# Nanobody mutations against an acyl carrier protein

The nanobody covers a largely helical surface of an acyl carrier protein from an unclassified Ottowia. Leucine, methionine and valine side chains form a hydrophobic patch there, with acidic residues and short loops alongside.

Target sequence: MTSPVAHELLRLAQRFFKIDQAAIQPDTPLNAVGDSLDMVDFLADVEAEFGIAISDADLADARSVGDLATVVERLCAEKQAKAGAKVAS

Starting nanobody: QVQLVESGGGLVQAGGSLRLSCTASGYTSGIKAMAWYRQAPGKERELVAAILVEWFTNYADSVKGRFTISRDNTKNTVSLQMDSLKPEDTAVYYCNAVVKLPGRRRPEEFWGQGTQVTVSS

Predicted structure:
């Protein structure tokens, strides 16, 4: 996946976890990228970068890097839709 | 803030089992991850196990296959099942929670008071 969100997510992951971007594939398990506590800190950076909130429910089925990118894309889209609805009211 | 209360520590013979439990109270909706650390006399505190969500757990190499961390979000508890205990597992075990508080930029850590685990040979 080469979406702008996926590209930014990979850049953040490479910088945070100090890993080669070529070693991260869409099917790379998230728990192979870093440990649970580092992942919390990384996800806080992701939340700040995209202006979203990632819940435990969002992560329940997001096992891979590609899954996380999809979650972030969806949350960004939901944020944009909510912003449009707020103006309409 | 978050308060953490550990239980389940005690004295056990080598090869035995214990189950530690830690219950969180206060602002628990912001808890992102929970963990167990331990500190033996004269040693630095070390991570034993951590859990983000059910499928995302990490263990110290010295406890892999013997210890199992689990988390029940409905009761805001984290547990550590400790099997095949060894004398070198003797330590004070501390519960840890990583929490995103309202109005804070980064997650913050909260700690329990610790519970003693002693494994006799």
């Amino acid at each position: 996946m080469t979406s702008p969100v996926a590209h930014e997510l990979l850049r953040l992951a490479q910088r945070f976890f100090k890993i080669d971007q070529a070693a991260i594939q869409p099917d790379t398990p998230l728990n192979a990228v870093g440990d649970s506590l580092d992942m919390v800190d990384f996800l806080a950076d992701v939340e700040a970068e995209f202006g979203i909130a990632i819940s435990d429910a969002d992560l329940a089925d997001a096992r891979s890097v590609g899954d996380l990118a999809t979650v972030v894309e969806r949350l960004c889209a939901e944020k944009q839709a909510k912003a449009g609805a707020k103006v309409a009211s | 803030q978050v308060q953490l209360v550990e239980s389940g520590g005690g004295l056990v013979q080598a090869g035995g089992s214990l189950r530690l439990s830690c219950t969180a109270s206060g602002y628990t909706s912001g808890i992102k991850a929970m963990a167990w650390y331990r500190q033996a006399p004269g040693k630095e505190r070390e991570l034993v196990a951590a859990i983000l969500v059910e499928w995302f757990t990490n263990y110290a190499d010295s406890v892999k296959g013997r210890f199992t961390i689990s988390r029940d979000n409905t009761k805001n508890t984290v547990s550590l099942q400790m099997d095949s205990l060894k004398p070198e597992d003797t330590a004070v075990y501390y519960c840890n929670a990583v929490v995103k508080l309202p109005g804070r930029r980064r997650p913050e850590e909260f700690w329990g008071q610790g519970t003693q685990v002693t494994v006799s040979s």

Numbering runs sequentially along each chain and follows no antibody scheme. All structures and binding outcomes here come from computation, not measurement. Each mutant is built on and compared with the current lead, initially the starting nanobody.

## G30S

What happens when serine replaces Gly30 in CDR1?

Prediction: The effect is neutral, and glycine stays. Neither residue makes steady contact with the target.

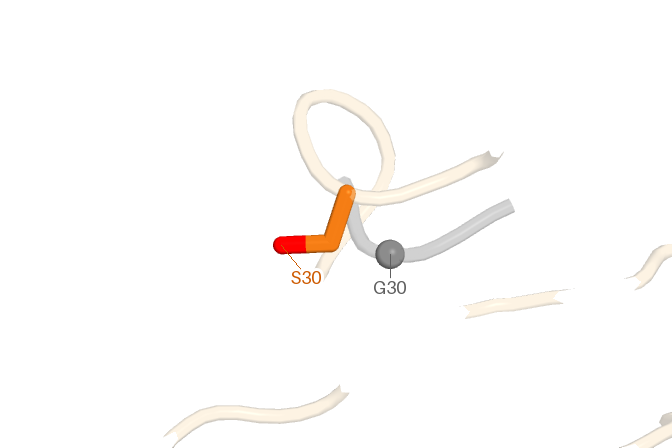
G30S, with old in gray and new in orange; target residues, blue in close-ups, are too distant to appear here. Each close-up shows one of several predicted models, with close polar atoms joined by dashes; only those that persist from model to model count as bonds in the text.

## F56V

How does valine fare in place of CDR2's Phe56?

Prediction: The effect is strongly negative, so Phe56 remains. Its ring lies against target Leu30, Asn31, Gly34, Asp35, Ser36 and Met39, and its backbone hydrogen-bonds to target Ser36. The mutant cannot be placed reliably on the target, perhaps because valine is too short to cover this patch.

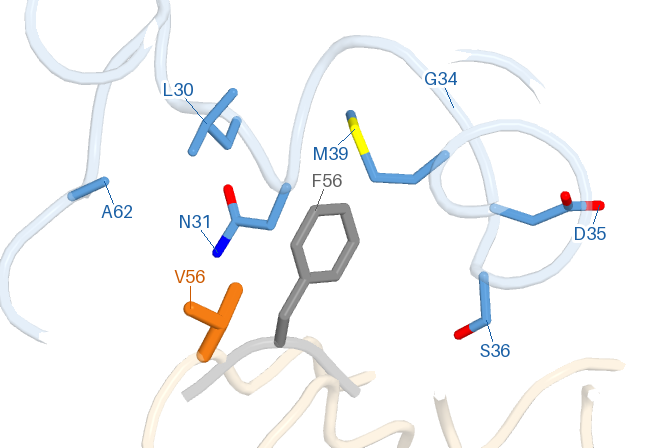
F56V beside target Leu30, Asn31, Ser36 and Met39.

## F56N

What does asparagine do at the same position?

Prediction: It has a negative effect and is dropped. Asn56 holds none of the ring's contacts steadily, and the nanobody shifts, losing other CDR2 contacts while gaining some through CDR3. A small polar amide probably substitutes poorly for hydrophobic bulk.

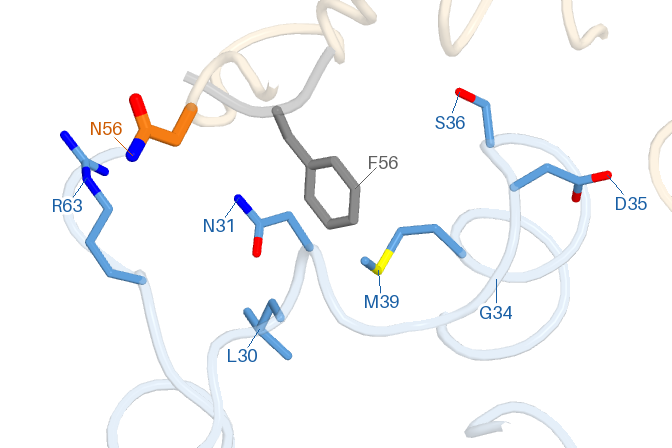
F56N with target Leu30, Asn31, Ser36 and Met39.

## V53P

What if Val53 in CDR2 becomes proline?

Prediction: A large negative effect leaves the current lead unchanged. Val53 only grazes target Asp56 and Leu59, yet the mutant has no dependable binding arrangement. Such light contacts do not explain the loss; proline may distort the loop.

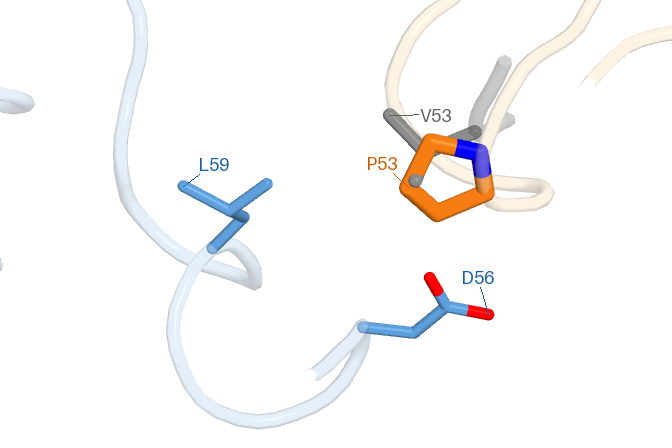
V53P near target Asp56 and Leu59.

## K32N

How does exchanging CDR1's Lys32 for asparagine turn out?

Prediction: The effect is positive, and this mutant becomes the current lead. Lys32 rests on target Val40, whereas Asn32 only brushes target Val40 and Asp56. The neighboring binder residue Ile31 gains contacts with target Val40, Leu43 and Glu47, suggesting that the shorter side chain lets CDR1 settle against the helix.

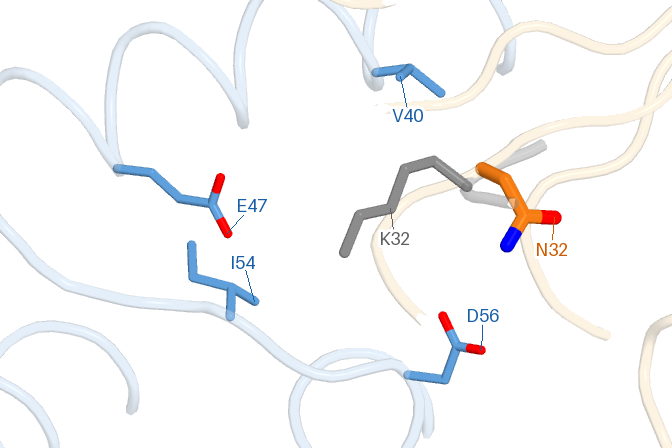
K32N with target Val40, Glu47, Ile54 and Asp56.

## F56T

What follows when threonine replaces binder Phe56?

Prediction: The result is strongly negative, and phenylalanine stays. Thr56 still touches target Asn31 and Ser36 and keeps the backbone hydrogen bond, but loses target Leu30, Gly34, Asp35 and Met39. Reduced hydrophobic coverage is a likely cause.

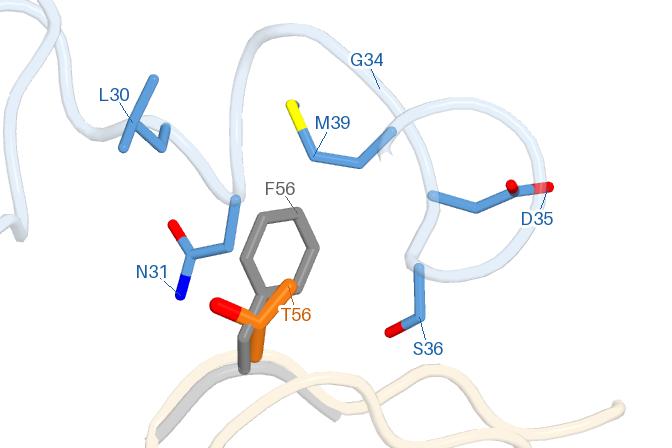
F56T beside target Leu30, Asn31, Ser36 and Met39.

## I31F

How does phenylalanine compare with Ile31 in CDR1?

Prediction: Its effect is positive, so I31F joins K32N in the current lead. Phe31 keeps isoleucine's contacts with target Val40, Leu43, Glu47 and Ile54 and adds Leu59, apparently filling this mostly hydrophobic site better. Binder Gly30 also gains a backbone-to-backbone hydrogen bond with target Asp56, while binder Val53 and Lys100 meet target Leu59 and Glu47, respectively.

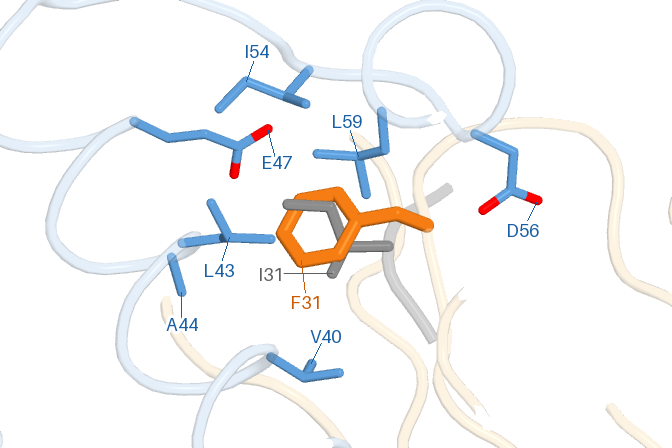
I31F among target Val40, Leu43, Glu47, Ile54 and Leu59.

## L52G

What comes of changing CDR2's Leu52 to glycine?

Prediction: The mutation has a strongly negative effect and is discarded. Leu52 sits against target Ser36 and Met39, while glycine scarcely reaches Ser36. Binder Phe31 and Trp55 lose contacts too, so leucine may support the surrounding interface.

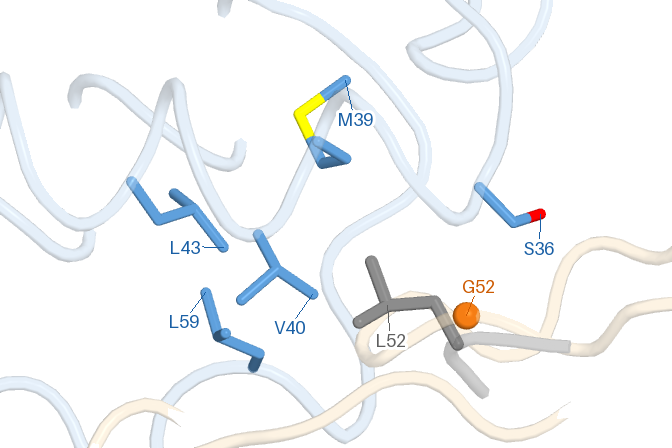
L52G with target Ser36, Met39 and Leu59.

## A50P

What does proline do in place of CDR2's Ala50?

Prediction: The effect is negative, and alanine remains. Both residues touch target Leu37, but binder Asn58 loses its contact with target Asp35 and its hydrogen bonds to Ser36. Proline's backbone constraints may displace that part of CDR2.

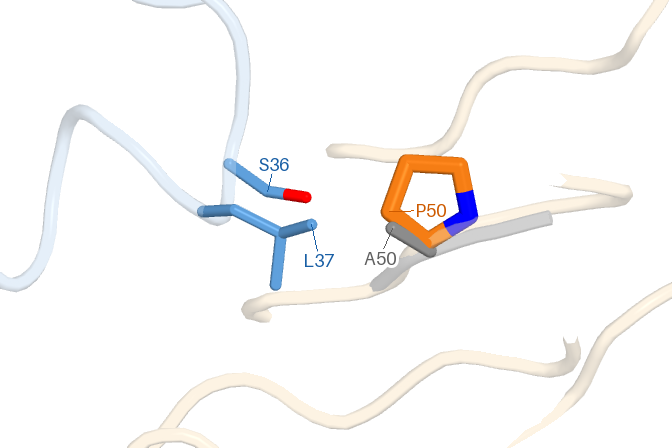
A50P near target Ser36 and Leu37.

## F31S

What if binder Phe31 becomes serine?

Prediction: The change is strongly negative, so Phe31 stays. Serine trades the ring's broad packing for a hydrogen bond to the backbone of target Ile54, and the bond between binder Gly30 and target Asp56 disappears. The new polar contact seems unable to offset the lost hydrophobic surface.

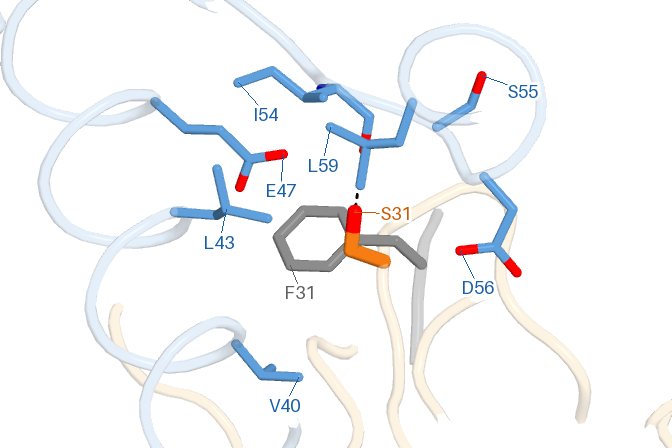
F31S among target Val40, Leu43, Ile54 and Asp56.

## N58H

How does histidine fare in place of CDR2's Asn58?

Prediction: A negative effect keeps asparagine in place. Asn58 touches target Asp35 and hydrogen-bonds to both the backbone and side chain of target Ser36. Histidine touches both residues but keeps only the side-chain bond, and binder Phe56 also loses its bond to that serine. The compact amide probably fits this network better.

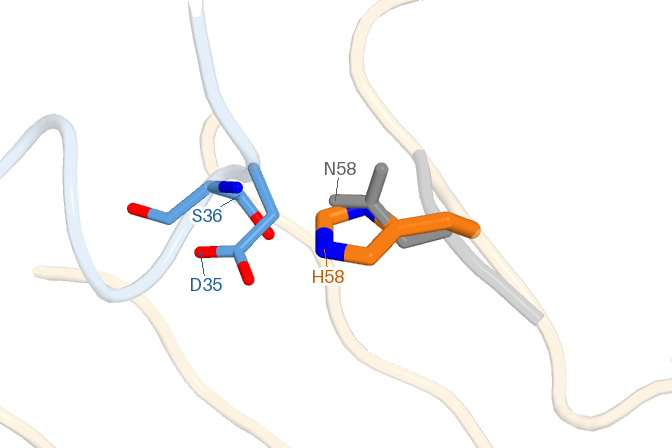
N58H beside target Asp35 and Ser36.

## W55Q

What happens when glutamine replaces Trp55 in CDR2?

Prediction: The outcome is negative, and tryptophan is retained. Trp55 lies against target Leu30, Ala62 and Arg63, with its backbone hydrogen-bonded to Asn31. Of these, glutamine keeps the Arg63 packing, and it hydrogen-bonds to the backbones of target Ala60 and Ala62. Those bonds apparently cannot make up for the broad ring.

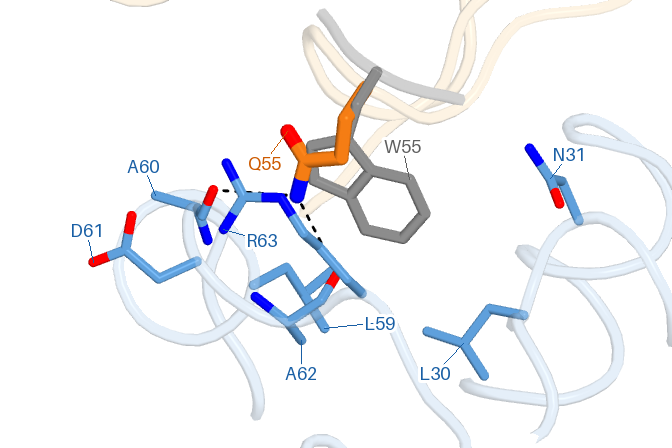
W55Q with target Leu30, Ala60, Ala62 and Arg63.

## G30H

What follows from replacing binder Gly30 with histidine?

Prediction: There is essentially no effect, and glycine stays. His30 preserves the backbone bond with target Asp56, touches target Glu47 and Ala53, and hydrogen-bonds to Glu47. The contacts do not explain why these additions bring no gain.

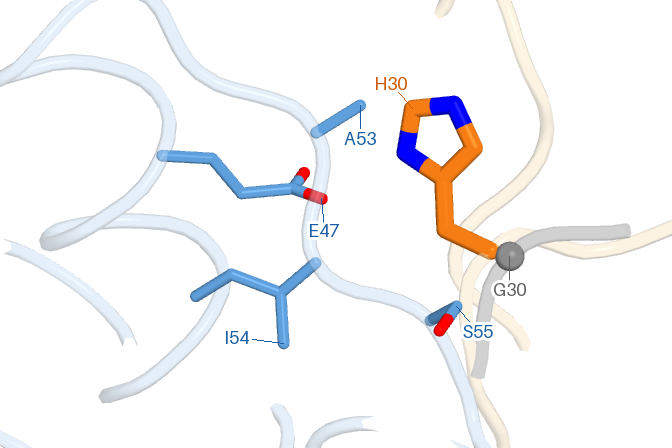
G30H near target Glu47 and Ala53.

## F31M

How does methionine compare with binder Phe31?

Prediction: Its effect is negative, leaving the current lead as it is. Met31 retains target Leu43, Glu47, Ile54 and Leu59 but loses Val40, and binder Gly30, Val53 and Lys100 lose the contacts gained with I31F. A flexible chain may brace this site less well than a phenyl ring.

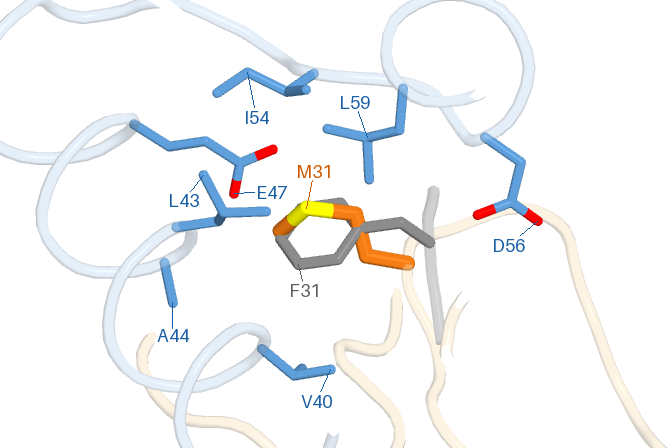
F31M among target Val40, Leu43, Ile54 and Leu59.

## V98K

What if Val98 in CDR3 becomes lysine?

Prediction: The effect is positive, and V98K enters the current lead. Lysine keeps valine's contact with target Val40, reaches target Leu37 and forms a salt bridge with Asp41. It plausibly suits this boundary because its hydrocarbon stem covers hydrophobic residues while its charged tip meets an acid. Binder Leu47, in the framework, also gains contact with target Leu37.

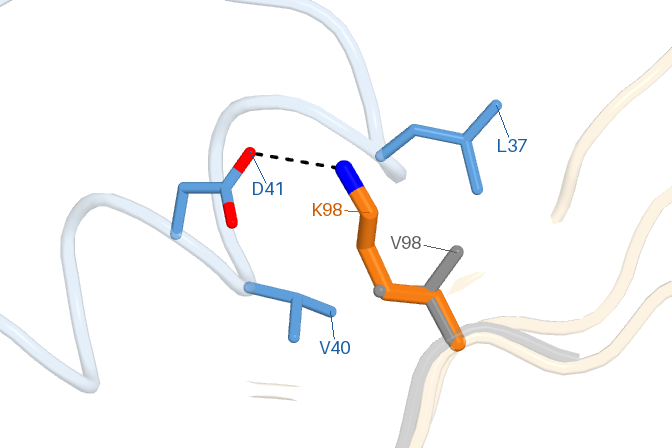
V98K beside target Leu37, Val40 and Asp41.

## F31W

What does tryptophan do in place of binder Phe31?

Prediction: It has a negative effect and is not kept. Trp31 adds contacts with target Ala44 and Ser55 and exchanges packing on target Ile54 for a hydrogen bond to its backbone. Binder Lys100 loses its packing against target Glu47. The larger ring may fit less comfortably despite touching more.

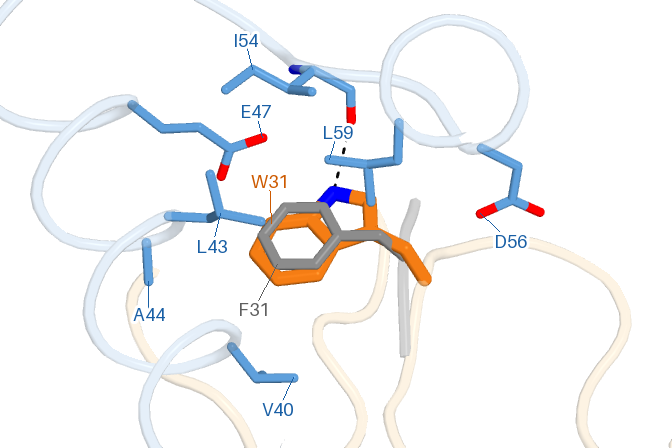
F31W among target Leu43, Ala44, Glu47 and Ile54.

## G30S with I31F/K32N/V98K

How does serine at binder position 30 behave in the current lead?

Prediction: The effect is again neutral, and Gly30 remains. Either residue bonds to target Asp56 through the backbone, which may explain the tolerance, although binder Lys100 loses its packing on target Glu47.

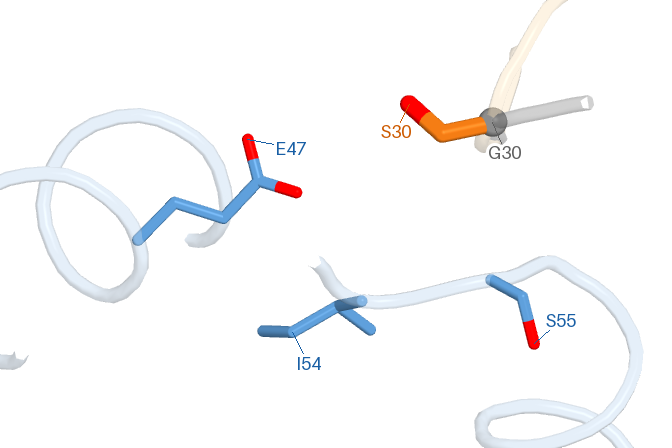
G30S near target Glu47, Ile54 and Ser55.

## F56I

What comes of exchanging binder Phe56 for isoleucine?

Prediction: The effect is about neutral, so phenylalanine stays. Ile56 keeps target Leu30, Asn31 and Ser36, including the backbone hydrogen bond, but gives up Gly34, Asp35 and Met39. Hydrophobic contact with target Leu30, which threonine and asparagine lack, may suffice, helped by new contacts from binder Ala50 and Trp55. The earlier mutations here were made on different leads, which limits the comparison.

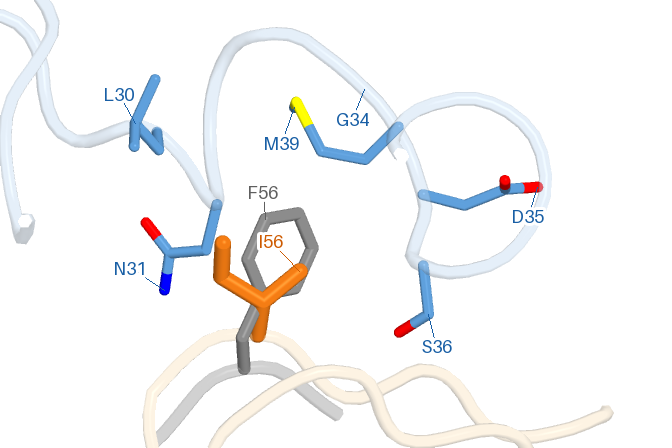
F56I beside target Leu30, Asn31, Ser36 and Met39.

## What this target wants from a binder

The best design is I31F/K32N/V98K. It is predicted to bind far better than the starting nanobody, and its interface is modelled with confidence.

Final sequence: QVQLVESGGGLVQAGGSLRLSCTASGYTSGFNAMAWYRQAPGKERELVAAILVEWFTNYADSVKGRFTISRDNTKNTVSLQMDSLKPEDTAVYYCNAKVKLPGRRRPEEFWGQGTQVTVSS

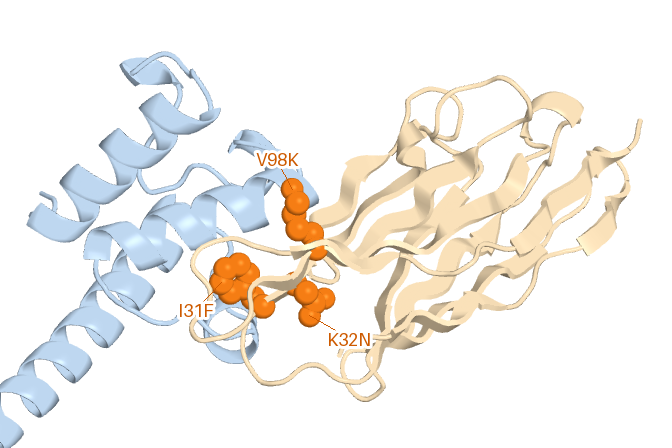
The final complex, with the target pale blue, the binder pale orange and the I31F/K32N/V98K side chains as orange spheres.

The predictions favor well-fitted hydrophobic side chains in CDR1 and CDR2. At binder position 31, phenylalanine outperforms isoleucine, methionine, tryptophan and especially serine. Position 56 accepts phenylalanine or isoleucine, both of which reach target Leu30, and binder Leu52 and Trp55 are worth preserving. Asparagine is preferred to lysine at position 32, while position 30 tolerates the changes tried.

Around this core, the models favor binder Asn58 for hydrogen bonding to target Ser36, and positive charges facing the target's acids: binder Lys98 with target Asp41, Lys100 with target Glu47, and Arg106 with target Asp41 and Asp45. Of these charges, only Lys98 is tested by mutation.

The predictions argue against proline at binder positions 50 and 53, and against small or polar replacements for the hydrophobic anchors, even when they add hydrogen bonds.